# Substitutions in a minibinder against a DUF2283 domain-containing protein

The target was a DUF2283 domain-containing protein from unclassified Candidatus Micrarchaeota.

Target sequence: MVLVKYDEESDGFYASVSDKKAFLTIELSHRIGVDVSQDKHVVGVEILDASKVLSDLFGRVIPRARIKHVLCSISEKDEIYVKFELGKDRVSMAIPRLYKSPLLQVHC

Starting binder sequence: DKESIYLVDSKGNEVEFILERVGEYEATVYVDAKNQPLTKEHVDLLIDYLIKNGIEPARLIIKN

Predicted starting complex, target first:
Amino acid sequence: MVLVKYDEESDGFYASVSDKKAFLTIELSHRIGVDVSQDKHVVGVEILDASKVLSDLFGRVIPRARIKHVLCSISEKDEIYVKFELGKDRVSMAIPRLYKSPLLQVHC
Amino acid sequence: DKESIYLVDSKGNEVEFILERVGEYEATVYVDAKNQPLTKEHVDLLIDYLIKNGIEPARLIIKN
Repeated sequence: MVLVKYDEESDGFYASVSDKKAFLTIELSHRIGVDVSQDKHVVGVEILDASKVLSDLFGRVIPRARIKHVLCSISEKDEIYVKFELGKDRVSMAIPRLYKSPLLQVHC
Repeated sequence: DKESIYLVDSKGNEVEFILERVGEYEATVYVDAKNQPLTKEHVDLLIDYLIKNGIEPARLIIKN
């Protein structure tokens, strides 16, 4: 289960999947980082300016008050996928951005 | 102060990482993914390299 922490004042969003120490941070953009442990598992995803990033992903304006209700799930099989859910809306991004895919156009 | 690291994946493909040390133990790592896919295997190989060389913490920046 992913634990989501959102700070409305800083607009900082963190999705945590484990208590393990971050060993390597993969920087997808200046707003998005993926923390990976030394045993090669994702420990968390950091999003700065999260209301802007998530609004861009969902394709509509999402106010900060609603960001705290966003659900997050992470899959790390062949690629690292992060999925966000708000109500019936669902969006995802691939981490890292290695393919020419629709997710390469989601920059934050 | 930058150095090139060449790691070979399970298919025999070579991936170059450029390591820039920030201090005695920490580094920023760069990889150019424009002309070759960077997969989880490549990230895992980098992690193994960093562990063997005592580099912690590290940041991987992907150049497109």

Nothing was measured in the laboratory: all structures were predicted, and each effect was judged from how the modelled interface scored.

## Tyrosine in place of Leu38, glycine in place of Pro57

The first mutant, with tyrosine in place of Leu38 and glycine in place of Pro57, scored above the starting design and became the incumbent. In a binder loop, Leu38 had rested on target Leu98, whereas the tyrosine lay against target Pro96. Position 57 only grazed target Phe23 before and after, and binder Val43 and Glu56 lost their packing. Aromatic rings pair well with proline, which may explain the gain, although neither substitution was tested alone.

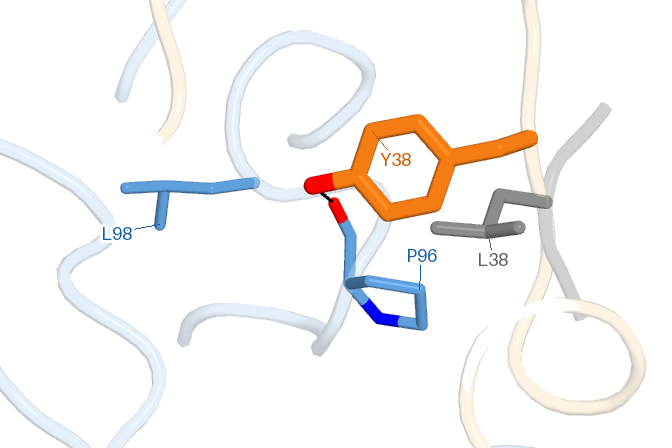
Tyrosine (orange) in place of Leu38 (gray), with target Pro96 and Leu98 in blue. The close-ups each come from a single predicted structure, whose polar contacts are dashed; the text counts only contacts that most of the models share.

## Leucine in place of Thr39, tryptophan in place of Asp44

Leucine in place of Thr39 and tryptophan in place of Asp44 left predicted affinity about the same, and the incumbent stood. Loop position 39 remained peripheral. On the helix, the tryptophan kept the aspartate's contact with target Lys40 and added target Val36. The pose shifted and binder Lys40 reached target Leu98, but these additions brought no net benefit.

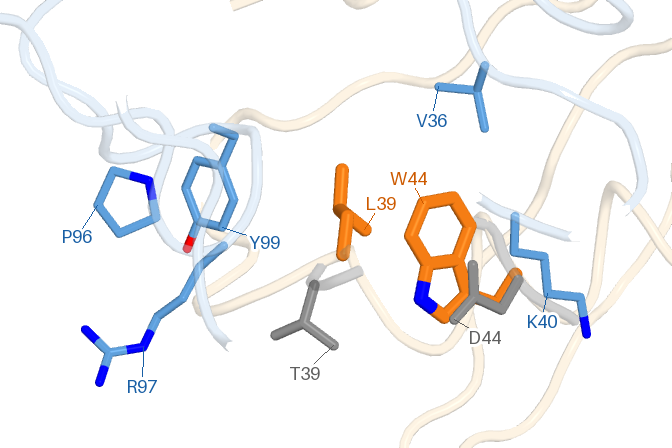
Tryptophan in place of Asp44 and leucine in place of Thr39, with target Val36, Lys40, Pro96 and Arg97.

## Phenylalanine in place of Leu50, methionine in place of Leu60

A mutant with phenylalanine in place of Leu50 and methionine in place of Leu60 scored level with the incumbent and was not kept. Helix position 50 still leaned on target Phe23. On the binder's fourth strand, methionine lost the leucine's contact with target Leu24 but retained its packing against target Ile26 and its backbone hydrogen bonds to target Thr25 and Glu27. Both sites apparently accepted another sizeable hydrophobic residue.

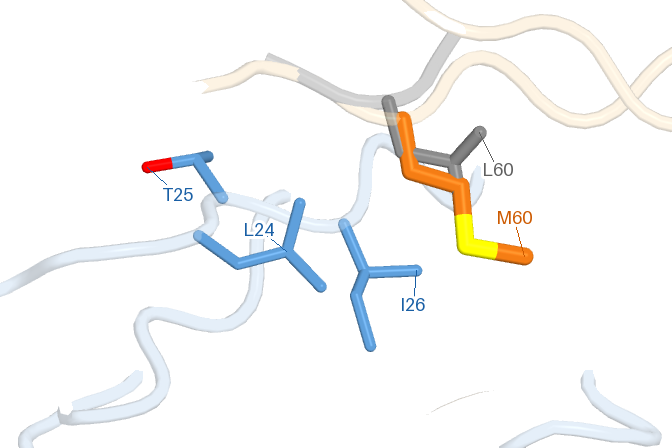
Methionine in place of Leu60, with target Leu24, Thr25 and Ile26.

## Histidine in place of Tyr38, lysine in place of Gly57

With histidine in place of Tyr38 and lysine in place of Gly57, predicted binding hardly moved, so the incumbent remained. Histidine lay against target Pro96 as tyrosine had, suggesting that either ring could serve. Lysine, like the glycine before it, only brushed target Phe23.

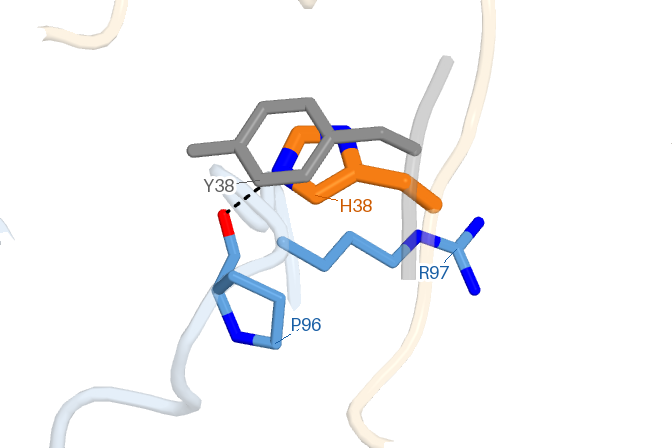
Histidine in place of Tyr38, beside target Pro96 and Arg97.

## Leucine in place of Thr39, aspartate in place of Leu60

Combining leucine in place of Thr39 with aspartate in place of Leu60 was predicted to destabilize the complex greatly, and the mutant was discarded. Position 60 lost its packing against target Leu24 and Ile26 and its backbone bond to target Glu27, keeping only the bond to target Thr25. Binder Leu39 made marginal contact and had been tolerated in an earlier pair, so the likelier cause was a charge placed against a hydrophobic surface.

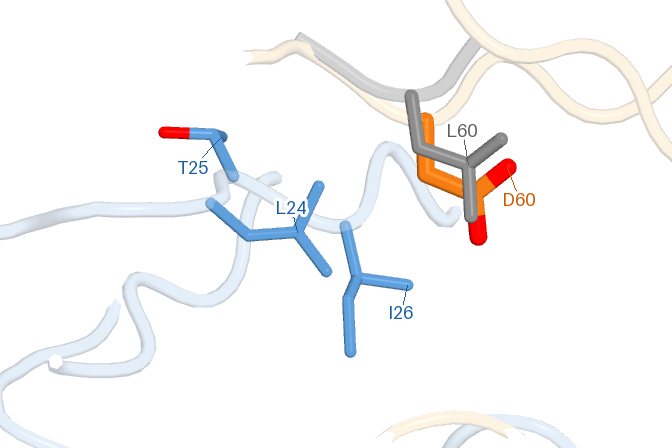
Aspartate in place of Leu60, with target Leu24, Thr25 and Ile26.

## Isoleucine in place of Tyr38, arginine in place of Leu60

Predicted affinity was far lower with isoleucine in place of Tyr38 and arginine in place of Leu60, and neither was retained. In a shifted pose, isoleucine gave up the ring's contact with target Pro96 and merely skimmed target Arg97 and Tyr99. Arginine preserved both backbone bonds but not the packing against target Leu24 and Ile26. Either loss could have contributed, and strand pairing alone seemed unable to compensate.

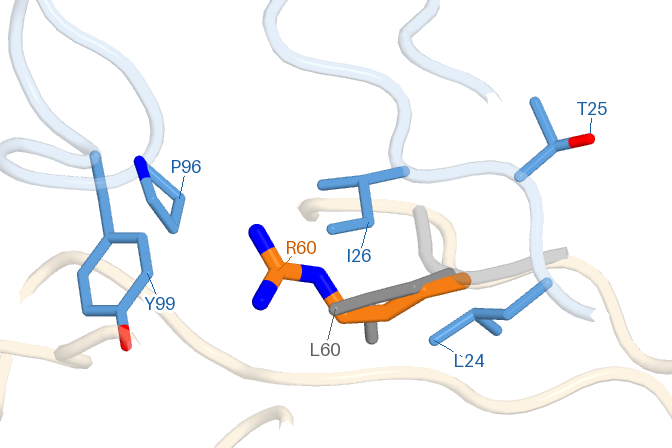
Arginine in place of Leu60, with target Leu24, Thr25, Ile26, Pro96 and Tyr99.

## Aspartate in place of Glu56, methionine in place of Arg59

Aspartate in place of Glu56, together with methionine in place of Arg59, made little difference to predicted binding and did not displace the incumbent. Loop position 56 stayed at the fringe of target Phe23. Methionine gave up the arginine's packing and salt bridge with target Glu27, while binder Lys40 gained a hydrogen bond to the backbone of target Lys40. The bridge appeared dispensable, as solvent-exposed ion pairs often are.

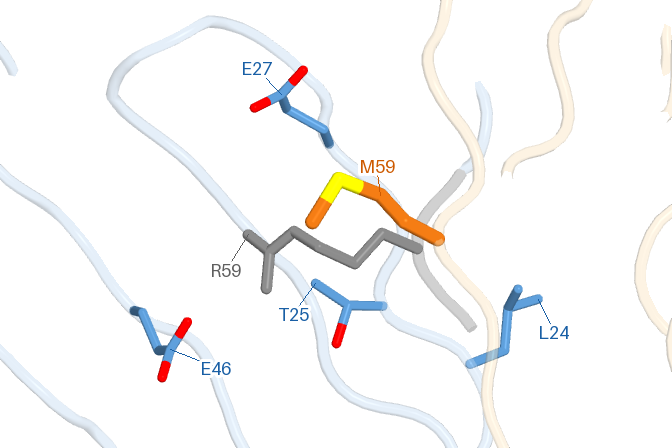
Methionine in place of Arg59, with target Leu24, Thr25, Glu27 and Glu46.

## Lysine in place of Pro37, serine in place of Thr39

Lysine in place of Pro37 and serine in place of Thr39 were predicted to boost binding, and both joined Tyr38 and Gly57 in the new incumbent. The contacts did not explain the gain. Neither residue at position 37 engaged the target consistently, and serine grazed target Pro96 just as threonine had. Removing a proline and a branched side chain may have relaxed the loop around binder Tyr38, but this remained conjecture.

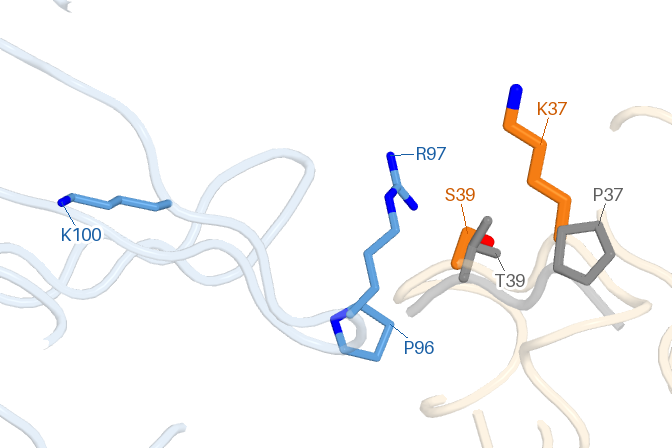
Serine in place of Thr39 and lysine in place of Pro37, with target Pro96, Arg97 and Lys100.

## Methionine in place of Ile47, valine in place of Leu50

The mutant carrying methionine in place of Ile47 and valine in place of Leu50 scored far below the incumbent and was dropped. From the helix, Ile47 had nestled among target Phe23, Leu24, Gln38 and Lys40; in the altered pose, methionine met target Leu24, Ile26, Lys40 and Leu98. The shorter valine scarcely reached target Phe23, and binder Ala58 lost its backbone bond to that residue. New contacts from binder Glu56 and Gly57 did not make up the difference. Shape, as well as hydrophobicity, therefore seemed to matter here.

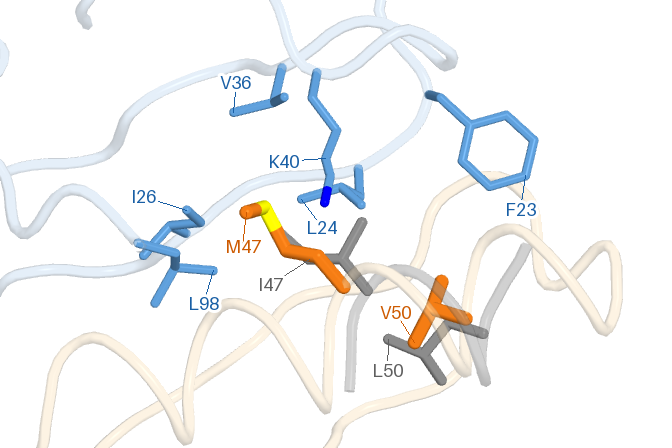
Methionine in place of Ile47 and valine in place of Leu50, with the old binder laid onto the new pose near target Phe23, Leu24, Ile26, Lys40 and Leu98.

## Arginine in place of Lys34, glutamine in place of Asn64

Predicted affinity was essentially unchanged by arginine in place of Lys34 and glutamine in place of Asn64, and the incumbent stayed. Both were conservative loop substitutions outside the core of the interface. Before and after, position 34 had no persistent target contact and position 64 only brushed target Leu28.

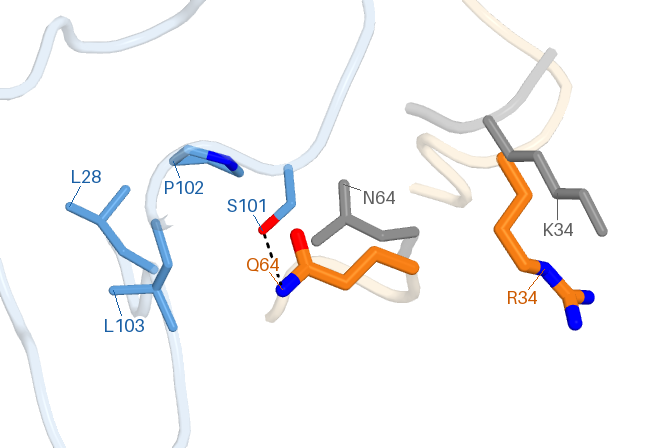
Glutamine in place of Asn64 and arginine in place of Lys34, with target Leu28, Ser101, Pro102 and Leu103.

## Serine in place of Arg59, methionine in place of Ile61

Serine in place of Arg59 and methionine in place of Ile61 gave a mutant that scored on a par with the incumbent and was set aside. Serine forfeited the salt bridge to target Glu27, while methionine settled against that glutamate, which isoleucine had hardly reached. Binder Leu60 also lost its packing against target Leu24. Once more, neither lost contact seemed essential.

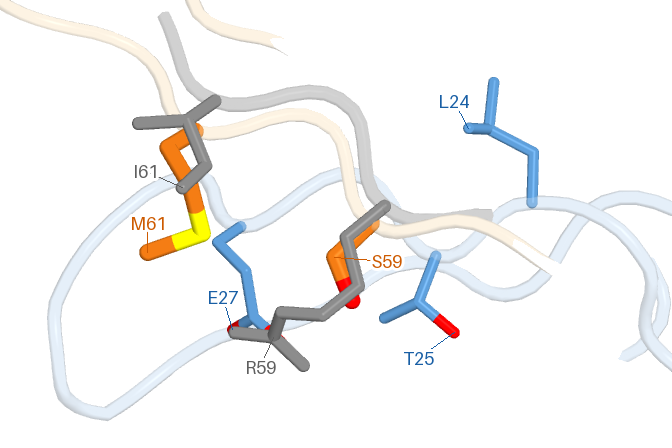
Serine in place of Arg59 and methionine in place of Ile61, with target Leu24, Thr25 and Glu27.

## Proline in place of Ile47, aspartate in place of Leu50

Proline in place of Ile47 and aspartate in place of Leu50 were predicted to diminish binding severely and were rejected. Both original residues had packed against target Phe23, but the mutant could not be placed reliably on the target, so its contacts were unknown. Proline may have disrupted the helix, and aspartate would be expected to suit an aromatic surface poorly.

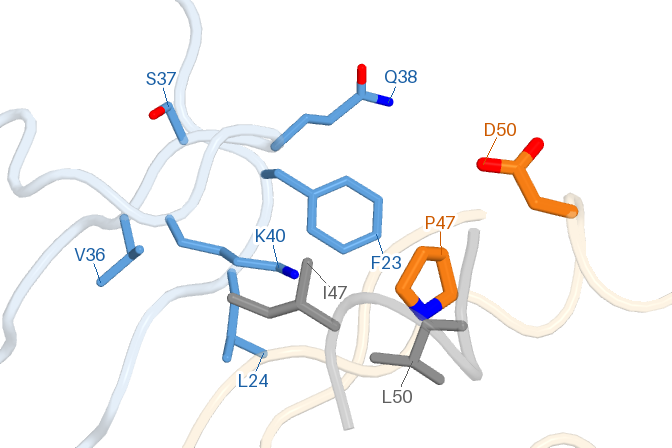
Proline in place of Ile47 and aspartate in place of Leu50, laid onto the incumbent's pose near target Phe23, Leu24, Gln38 and Lys40.

## Asparagine in place of Asp44, threonine in place of Leu60

With asparagine in place of Asp44 and threonine in place of Leu60, predicted affinity was lower, and the incumbent held. Asparagine still rested on target Lys40, though without a complementary charge. Threonine kept the backbone bonds and the contact with target Leu24 but lost target Ile26, as did binder Ile62. Although binder Val43 gained contact with Ile26, poorer coverage of that residue by the strand was a plausible cause. The lost charge could not be excluded.

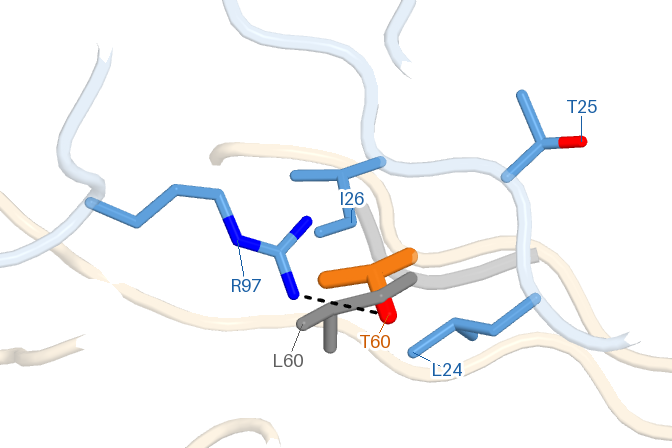
Threonine in place of Leu60, with target Leu24, Thr25, Ile26 and Arg97.

## Threonine in place of Ser39, lysine in place of Glu56

No appreciable change in binding was predicted for threonine in place of Ser39 with lysine in place of Glu56, and neither was adopted. The two positions kept their glancing contacts with target Pro96 and Phe23, respectively. Tolerance of the restored threonine hinted that serine had not driven the earlier gain.

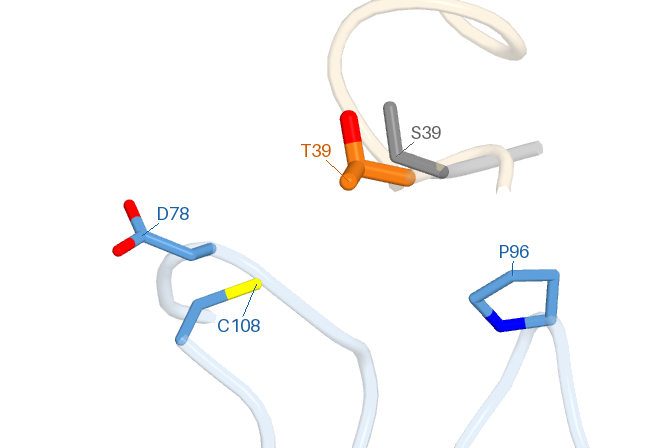
Threonine in place of Ser39, with target Asp78, Pro96 and Cys108.

## Lysine in place of Asp44 and of Ile51

Lysine in place of both Asp44 and Ile51 was predicted to destabilize the complex, leaving the incumbent as it was. These helix positions kept their partners: target Lys40 for position 44, and target Phe23 and Gln38 for position 51. Elsewhere, binder Tyr38 gained target Leu98 and binder Ile62 lost target Leu28. Repulsion from the target lysine, a less hydrophobic neighbour for the phenylalanine, or both could account for the decline.

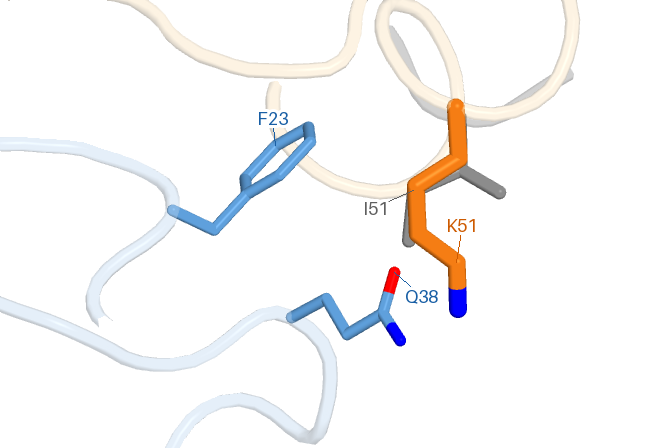
Lysine in place of Ile51, beside target Phe23 and Gln38.

## Arginine in place of Glu56, lysine in place of Arg59

A mutant with arginine in place of Glu56 and lysine in place of Arg59 scored much like the incumbent and was not carried forward. Lysine reproduced the packing and salt bridge with target Glu27, which binder Ile61 now also pressed against. Position 56 again only skimmed target Phe23, consistent with its apparent indifference to charge.

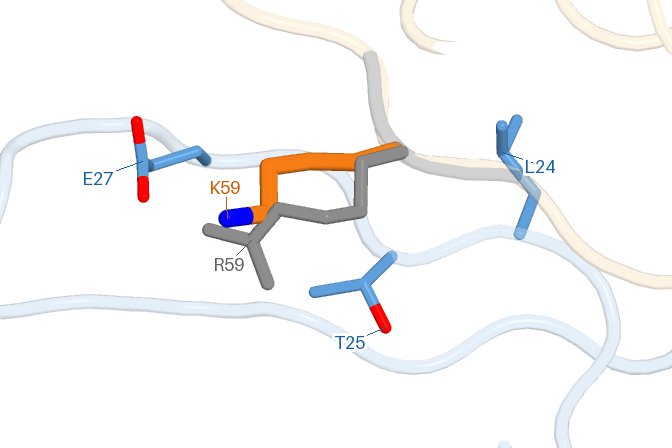
Lysine in place of Arg59, with target Leu24, Thr25 and Glu27.

## The final design and what the predictions favored

The best design overall carried lysine in place of Pro37, tyrosine in place of Leu38, serine in place of Thr39 and glycine in place of Pro57. It scored above the starting design, and its interface was predicted with confidence.

Final binder sequence: DKESIYLVDSKGNEVEFILERVGEYEATVYVDAKNQKYSKEHVDLLIDYLIKNGIEGARLIIKN

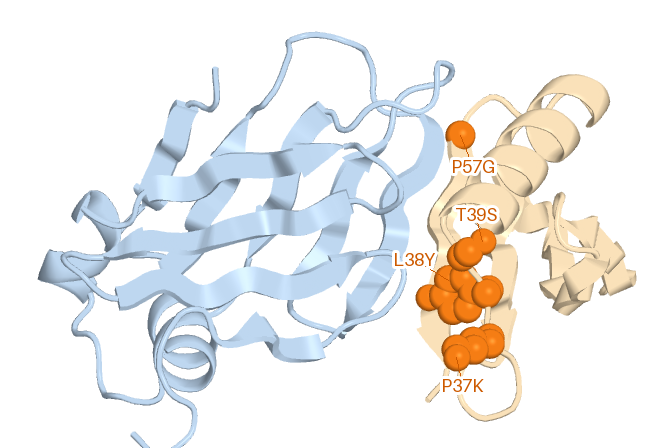
The final complex, with the target in pale blue, the binder in pale orange and the side chains that differ from the start as orange spheres.

The predictions favored a binder strand paired with the target's, through backbone bonds from binder Ala58 and Leu60 to target Phe23, Thr25 and Glu27. Position 60 did best with leucine or methionine against target Ile26, alongside binder Ile62 on target Ile26 and Leu28. On the helix, they favored well-fitted hydrophobic residues around target Phe23: isoleucine at 47 and 51, and leucine or phenylalanine at 50. Binder Asp44 and Asp48 met target Lys40, the latter through a salt bridge whose importance was not tested. In the loop, a ring at position 38 appeared to suit target Pro96, and the final tyrosine also hydrogen-bonded to that residue's backbone.

Binder positions 34, 39, 56, 57, 59, 61 and 64 tolerated variation. The predictions disfavored mutants with charged or small polar residues at 60, with methionine and valine or proline and aspartate at 47 and 50, or with lysines at 44 and 51. Because all substitutions came in pairs, these preferences at single positions remained inferences.